# Designing a minibinder for a Paenibacillus Band 7 domain-containing protein

Target sequence: MFKKITIQADQRGLLFHKGSYVKKLAPGTYHFVPWSQTTVVVLNIAKPFAVEGKDLQLFLQDEELMRELDVVRVQDHEYVLHYEDGQFVQLLKPGVYAYWNMLKQHTFLHADIRQPELPAEIDRSIVPKLAVHLQSCEIASYETGFLFYDHVLQPAEYRQADGRESDAVPPEGAGVP

Starting binder sequence: MDLLIIYEINGGYYLMMIDENFNIQIIKNSKKKIKKLYKKLKKAVKKGATPEEIEKIIKEVLK

Predicted starting complex, target first:
Amino acid sequence: MFKKITIQADQRGLLFHKGSYVKKLAPGTYHFVPWSQTTVVVLNIAKPFAVEGKDLQLFLQDEELMRELDVVRVQDHEYVLHYEDGQFVQLLKPGVYAYWNMLKQHTFLHADIRQPELPAEIDRSIVPKLAVHLQSCEIASYETGFLFYDHVLQPAEYRQADGRESDAVPPEGAGVP
Amino acid sequence: MDLLIIYEINGGYYLMMIDENFNIQIIKNSKKKIKKLYKKLKKAVKKGATPEEIEKIIKEVLK
Repeated sequence: MFKKITIQADQRGLLFHKGSYVKKLAPGTYHFVPWSQTTVVVLNIAKPFAVEGKDLQLFLQDEELMRELDVVRVQDHEYVLHYEDGQFVQLLKPGVYAYWNMLKQHTFLHADIRQPELPAEIDRSIVPKLAVHLQSCEIASYETGFLFYDHVLQPAEYRQADGRESDAVPPEGAGVP
Repeated sequence: MDLLIIYEINGGYYLMMIDENFNIQIIKNSKKKIKKLYKKLKKAVKKGATPEEIEKIIKEVLK
């Protein structure tokens, strides 16, 4: 008896044969012979690309799959701001991530944890969210950058001595305007 | 032949065959021929057809 699998328009299948990855399956109706040692992992394209227990490296050879993914590599000295359709959604720690590119425009802003200042491209309104997230990463240079942001964003506490300068460009560290 | 998949995508009708060395062969054909093939293969599988017998049916229907 043939096995029937239907992959919906908002889904993709990953075909495995005898435990090895073969290829991506597009939306459609598939009938498999019953003696096959196959597994189809069905993924929703609205979610990040991830397969439980499988490293992304296994899938990089499939050019058709790779055309539908945005792959981002975050090095040990980086953090990455992940935006969807221009909206900040999360901070990515070091690792490799993949996102389906058919429903949302994914953009990535790489920042060097060795730099004391946040990139100028970052919208200041998200700084509080970044501070909590970056502290959990134990990254010393981002802590320095966020202390400066925190002091600038809390003018009432430090304004009585505001004659320090300064120019729009902060000096080097927290507590120095 | 280790794996056989009959499928429909965007109104196209296909057969995918994968051998023991993971070589993939994909054949597109008419709706009529692929549906005829599926019908014949269902009957053959119910009767316990071997992979070799299945390959013969494929060649006969799609020639």

All structures and changes in binding described here come from computational predictions, not from measurements.

## L4V

What happens when binder L4 becomes valine? In the starting design, our template, this first-strand leucine rests against target V33, and their backbones are hydrogen bonded.

The modelled interaction is essentially unchanged, so the template stays. Valine keeps both contacts, which suggests that a shorter hydrophobic side chain is enough here.

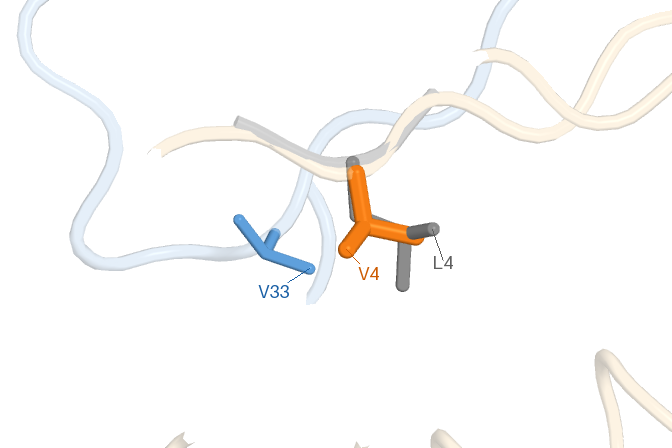
Binder L4V beside target V33, with the old side chain in gray, the new one in orange and target residues in blue. Throughout, dashed lines are the polar contacts of just the one model drawn; the text goes by what most predictions agree on, which may be fewer bonds.

## G12K, K42E, V45L and I54V

How do these replacements fare together? Binder G12, in the second strand, has no steady target contact. In the first helix, K42 touches target F2, and V45 meets target F2, P34 and W35. I54, in the second helix, lies against target W35.

The modelled interaction gets stronger, and this mutant becomes the template. E42 and L45 keep the old contacts and both reach target M1, while E42 also hydrogen bonds to the backbone of target F2. V54 still meets W35, K12 makes no steady contact, and binder Y38 loses a hydrogen bond to target H31. Fuller coverage of the target's N-terminus may explain the gain, but no single replacement can be credited.

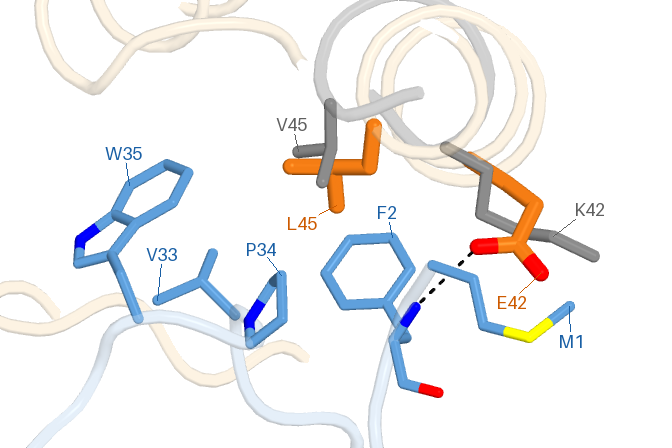
Binder V45L and K42E near target M1, F2, V33, P34 and W35.

## F22Q

Does the binder's third strand need its aromatic ring? F22 lies against target H17 and S20.

Predicted binding holds about level with glutamine, and the template keeps F22. Q22 gives up the ring's packing but hydrogen bonds to target H17, which may offset the loss.

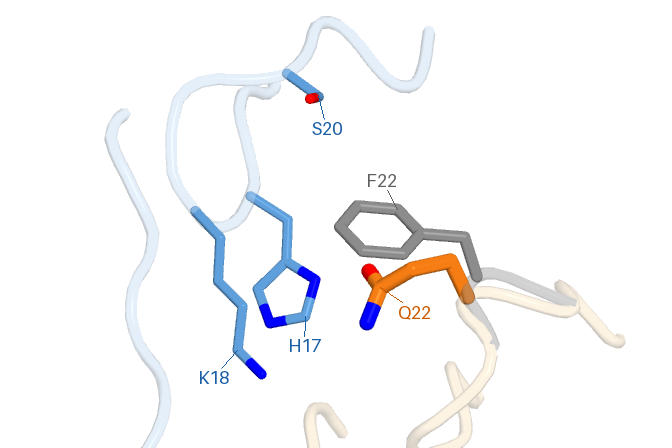
Binder F22Q near target H17, K18 and S20.

## M1R, D2E, L4M and I18M

What do these changes, mostly at the binder's N-terminus, do? Binder M1 grazes target W35, D2 forms a salt bridge with target K18, and L4 pairs with target V33. In the second strand, I18 touches target V22.

The modelled interaction gets weaker, and the mutant is dropped. R1 has no steady contact, E2 preserves the salt bridge, and M18 adds target H17. M4 still touches V33 but loses the backbone hydrogen bond, and binder E42 loses its bond to target F2. Those missing bonds could account for the decline, though the replacement responsible is unclear.

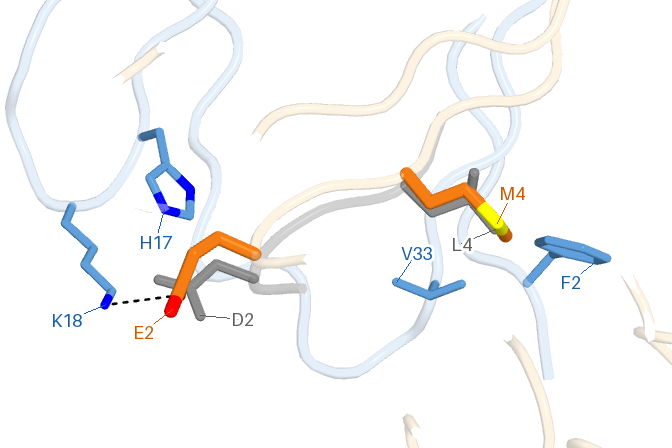
Binder L4M and D2E near target F2, H17, K18 and V33.

## L3D

What if an acid replaces binder L3? This first-strand leucine sits against target H17 and T38.

The result is a stronger modelled interaction, and the mutant takes over as the template. D3 stays against H17 and T38, and makes hydrogen bonds to target H17, S36 and the backbone of Q37. This polar patch probably suits a short carboxylate because it offers hydrogen bond donors that leucine's side chain cannot use.

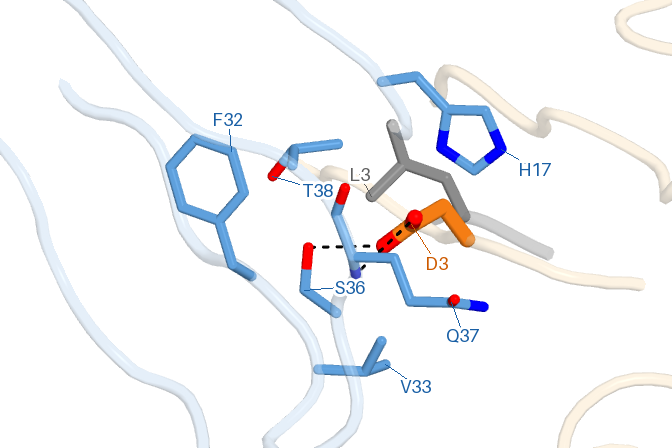
Binder L3D among target H17, S36, Q37 and T38.

## E8Q, I26D, E42W and P51W

How does the binder respond to shifted charges and added tryptophans? Its first-strand E8 pairs with the backbone of target T29, and third-strand I26 only brushes target K23. On the helices, E42 touches target M1 and F2 and bonds to the F2 backbone, while P51 meets target W35.

The modelled interaction becomes far weaker, so none of this is kept. Q8 and D26 contact the target much as before, and W51 adds target V33. W42 retains the packing but loses the hydrogen bond. Elsewhere, binder I9 leaves target A26 and Y30, and binder F22 leaves target V22. The bulky rings may disturb the fit, but their effect cannot be separated from the rest.

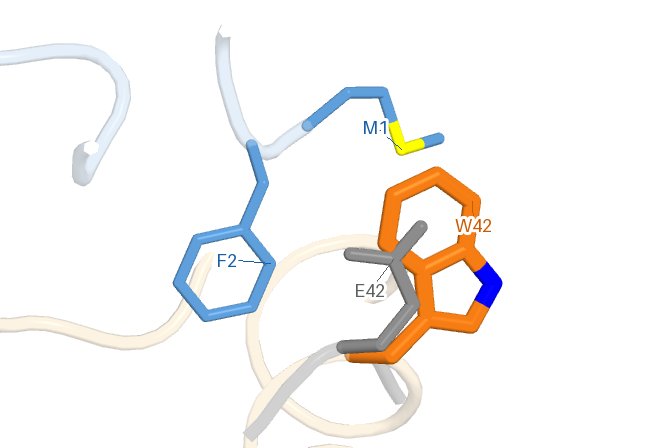
Binder E42W beside target M1 and F2.

## D3E, Y7F, I9F and F22Y

What follows from these replacements across the binder's sheet? D3 hydrogen bonds to target H17, S36 and Q37. Along the same strand, Y7 touches target Y30, and I9 touches A26 and Y30. F22 covers target H17, S20 and V22.

Predicted binding falls sharply, and the template stands. E3 keeps the hydrogen bonds and F7 stays on Y30, but F9 only skims target A26 and P27. Y22 gains a bond to the H17 backbone while losing V22. Binder L4 also loses its backbone bond to target V33, so the first strand may be seated less well, with no one replacement clearly to blame.

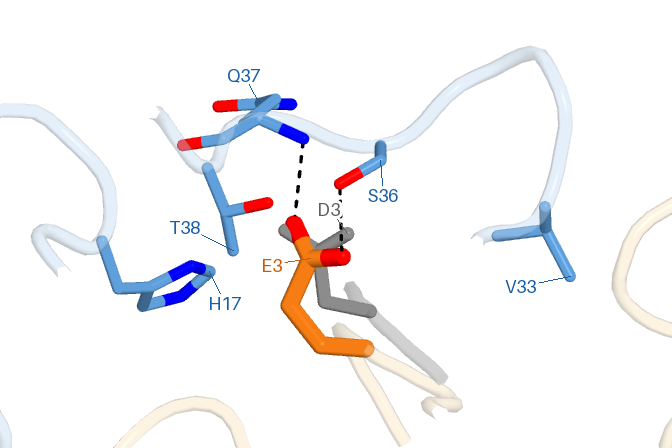
Binder D3E among target H17, S36, Q37 and T38.

## D3H, Y7V, I26L and E42Q

What happens when two binder acids are exchanged along with two other residues? D3 bonds to the target's patch around H17, and E42 to the backbone of target F2. Binder Y7 leans on target Y30, and I26 grazes target K23.

This mutant has a weaker modelled interaction and is set aside. H3 and L26 have no steady contacts, V7 keeps Y30, and Q42 merely touches F2. Binder D2 loses its salt bridge to target K18, and binder L4 its backbone bond to target V33. The loosened start of the strand is a plausible cause, although D3H is not tested alone.

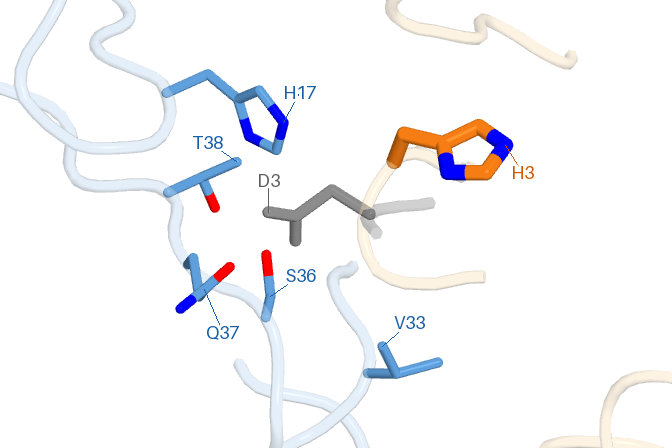
Binder D3H near target H17, S36, Q37 and T38.

## L45M

What does methionine do in the binder's first helix? L45 nestles against target F2, P34 and W35.

There is little change in the modelled interaction, and L45 remains. M45 keeps these partners and reaches target M1 and V33 too. A flexible hydrophobic chain seems to fit this nonpolar patch, but more contacts bring no clear benefit.

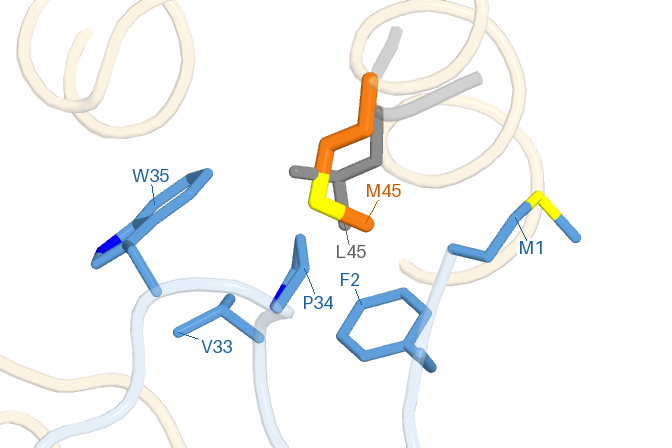
Binder L45M among target M1, F2, V33, P34 and W35.

## I6T

Can threonine stand in for binder I6? This first-strand residue touches target F2 with its side chain and bonds to target H31 through its backbone.

The modelled interaction weakens, so the template keeps isoleucine. T6 preserves the backbone bond but loses F2, and binder I9 loses target Y30. Threonine is probably too small and polar to cover the F2 ring.

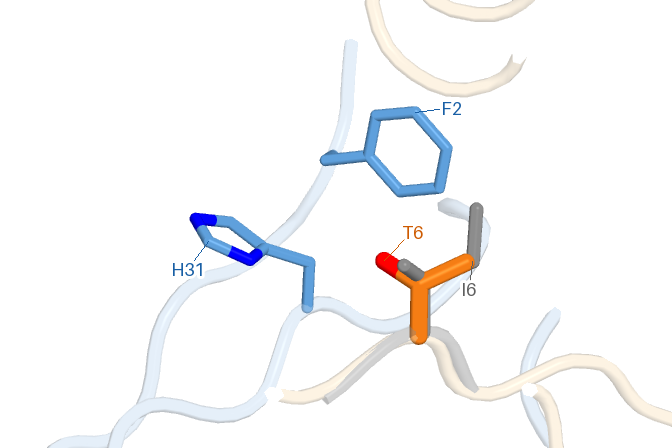
Binder I6T near target F2 and H31.

## T50S

Does the methyl group of binder T50 matter? This loop residue lies just within reach of target W35.

Serine leaves predicted binding about where it was, and is not adopted. S50 has no steady target contact, so the original glancing touch probably contributes little.

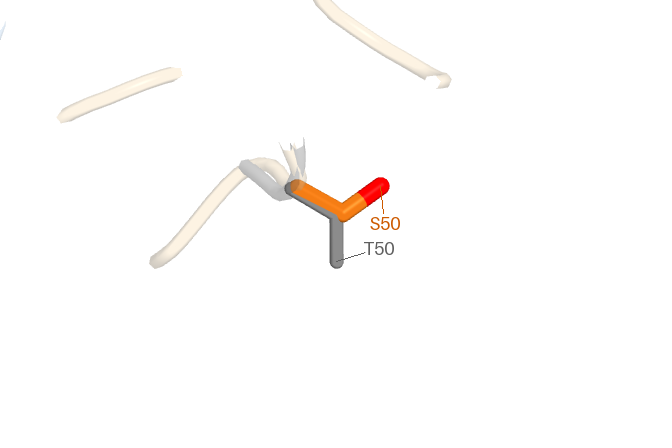
Binder T50S, with no target residue close enough to be drawn.

## L4R, I5V, M16F and F22L

What comes of changing all three binder strands at once? In the first, L4 pairs with target V33, and I5 touches target Y30 and F32. M16, in the second, meets target L15 and K23, while F22, in the third, meets target H17, S20 and V22.

A much weaker modelled interaction results, and the template is retained. V5 keeps its partners, but R4 loses the backbone bond and only skims target H31, F32 and V33. F16 hardly reaches L15, L22 holds only H17, and binder D2 loses its salt bridge. These scattered losses suggest a poorly seated sheet without singling out a cause.

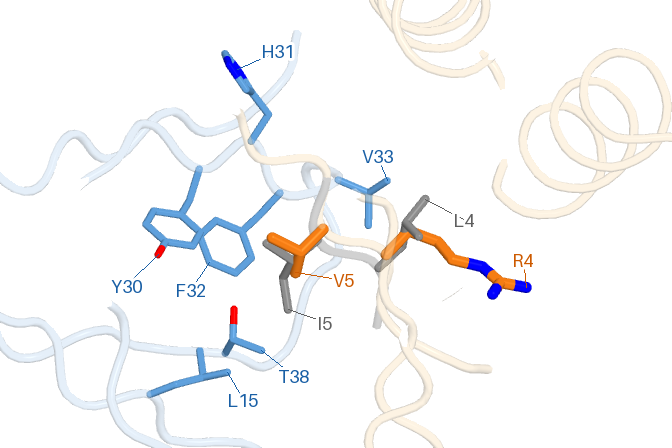
Binder I5V and L4R near target L15, Y30, H31, F32, V33 and T38.

## L41I

Does side-chain branching matter at binder L41? From the first helix, this leucine touches target F2.

The modelled interaction is much the same, and leucine stays. I41 also touches F2, so either hydrophobic shape appears to serve.

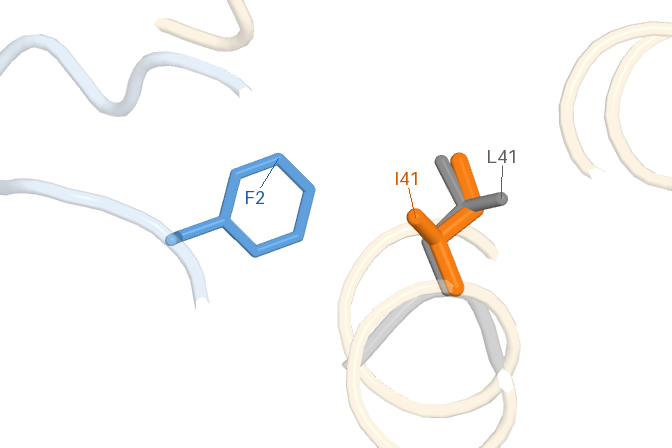
Binder L41I beside target F2.

## I5Y

What does a tyrosine do in place of binder I5? The isoleucine projects from the first strand toward target Y30 and F32.

Predicted binding gets weaker, and the replacement is discarded. Y5 adds contacts with target L15 and T38, including a hydrogen bond to T38. However, binder E8 loses its backbone bond to target T29, and binder I9 leaves target A26 and Y30. The larger ring may pry the far end of the strand away.

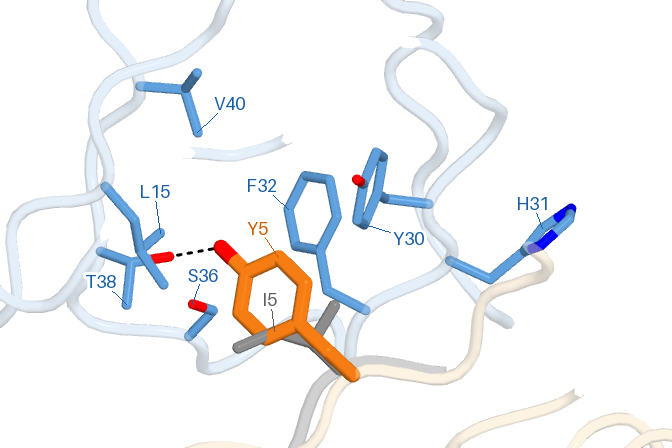
Binder I5Y among target L15, Y30, F32 and T38.

## Y38F

Is the hydroxyl of binder Y38 needed? This first-helix residue lies against target F2 and H31.

Removing it makes no real difference to the modelled interaction, and the template is unchanged. F38 keeps both contacts. The template already lacks the starting design's hydrogen bond to H31, so the ring probably does the work.

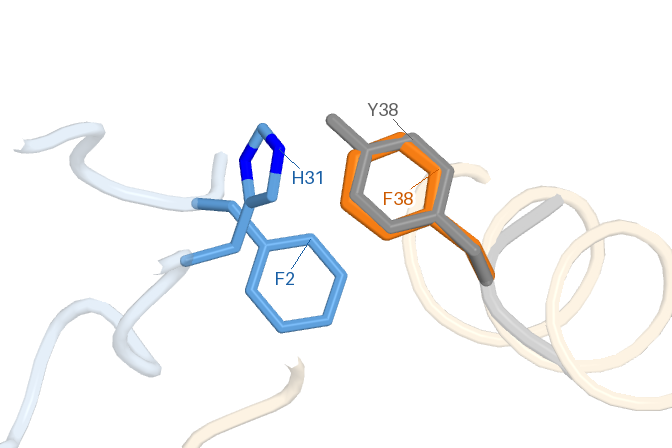
Binder Y38F beside target F2 and H31.

## L45W

How does tryptophan fare at binder position 45? The template's leucine spans target F2, P34 and W35.

The modelled interaction loses strength, so L45 is kept. W45 touches P34 and W35 but not F2. Binder I6 also loses F2, and binder I9 loses target A26 and Y30. Since methionine is tolerated, rigid bulk is the likely problem.

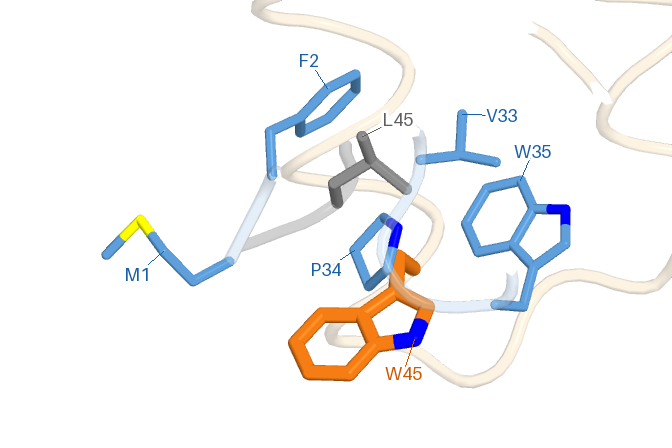
Binder L45W near target F2, P34 and W35.

## Y7E

What if binder Y7 becomes an acid? Its ring extends from the first strand to target Y30.

Predicted binding comes out about even, and Y7 stays in the template. E7 still touches Y30 and forms a salt bridge with target K23, while binder L4 loses its backbone bond to target V33. The gain and loss may cancel.

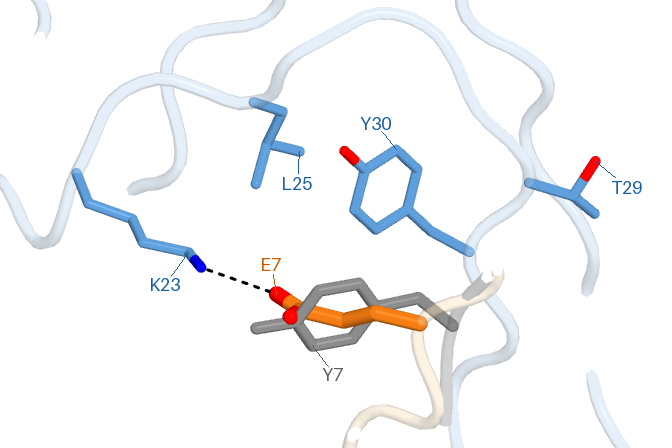
Binder Y7E near target K23, T29 and Y30.

## F22L

What does leucine do on its own at binder position 22? The phenylalanine there contacts target H17, S20 and V22.

The modelled interaction scarcely shifts, and the template carries on. L22 keeps H17 and V22 but not S20. As with glutamine, the ring seems dispensable, so F22L alone is unlikely to explain the large drop when it accompanies L4R, I5V and M16F.

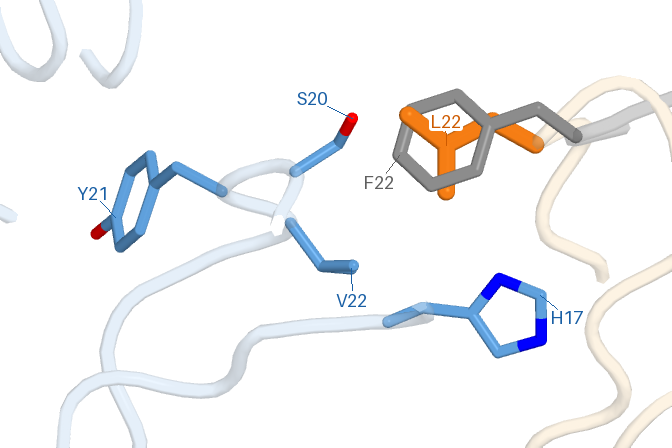
Binder F22L near target H17, S20 and V22.

## D3I

What happens with isoleucine at binder position 3? D3 touches target T38 and hydrogen bonds to H17, S36 and the Q37 backbone.

This weakens the modelled interaction, so the aspartate remains. I3 fits against H17, S36 and T38 but makes none of those bonds. Together with L3D, this suggests that filling the site matters less than satisfying its polar groups.

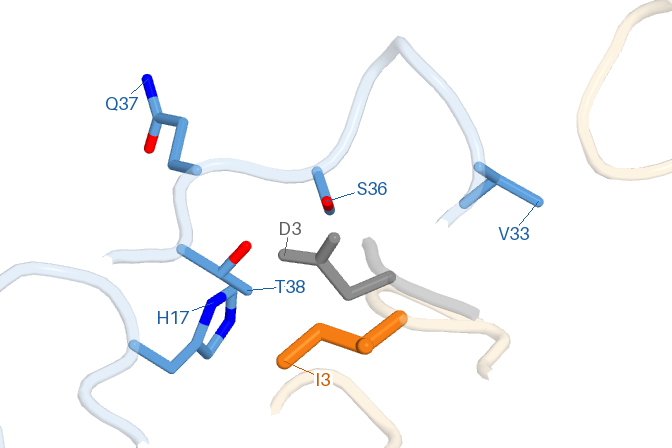
Binder D3I among target H17, S36, Q37 and T38.

## What this target wants from a binder

The best design carries L3D, G12K, K42E, V45L and I54V. Its modelled interaction is far stronger than the starting design's, and its interface is predicted with confidence.

Final binder sequence: MDDLIIYEINGKYYLMMIDENFNIQIIKNSKKKIKKLYKKLEKALKKGATPEEVEKIIKEVLK

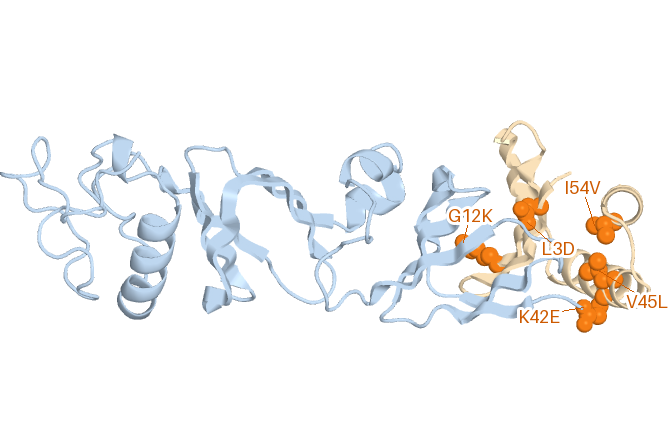
The final complex, with the target in pale blue, the binder in pale orange and side chains that differ from the start as orange spheres.

The predictions favor a binder strand whose positions 4, 6 and 8 pair with the backbone of target V33, H31 and T29. At its start, they favor aspartate at position 3 for target H17, S36 and Q37, next to an acid at position 2 facing target K18. Further along, isoleucine suits position 5, against target Y30 and F32, and position 6, against target F2.

Around target F2, P34 and W35, the models favor hydrophobic cover from the binder's helices: a ring at 38, leucine or isoleucine at 41, and leucine or methionine at 45. E42 adds a hydrogen bond, though its own contribution is never isolated. Binder positions 7, 22 and 50 tolerate the single replacements tried.

The predictions argue against leucine or isoleucine at binder position 3, threonine at 6, tyrosine at 5 and tryptophan at 45. They give no reward for extra contacts that come at the cost of strand pairing.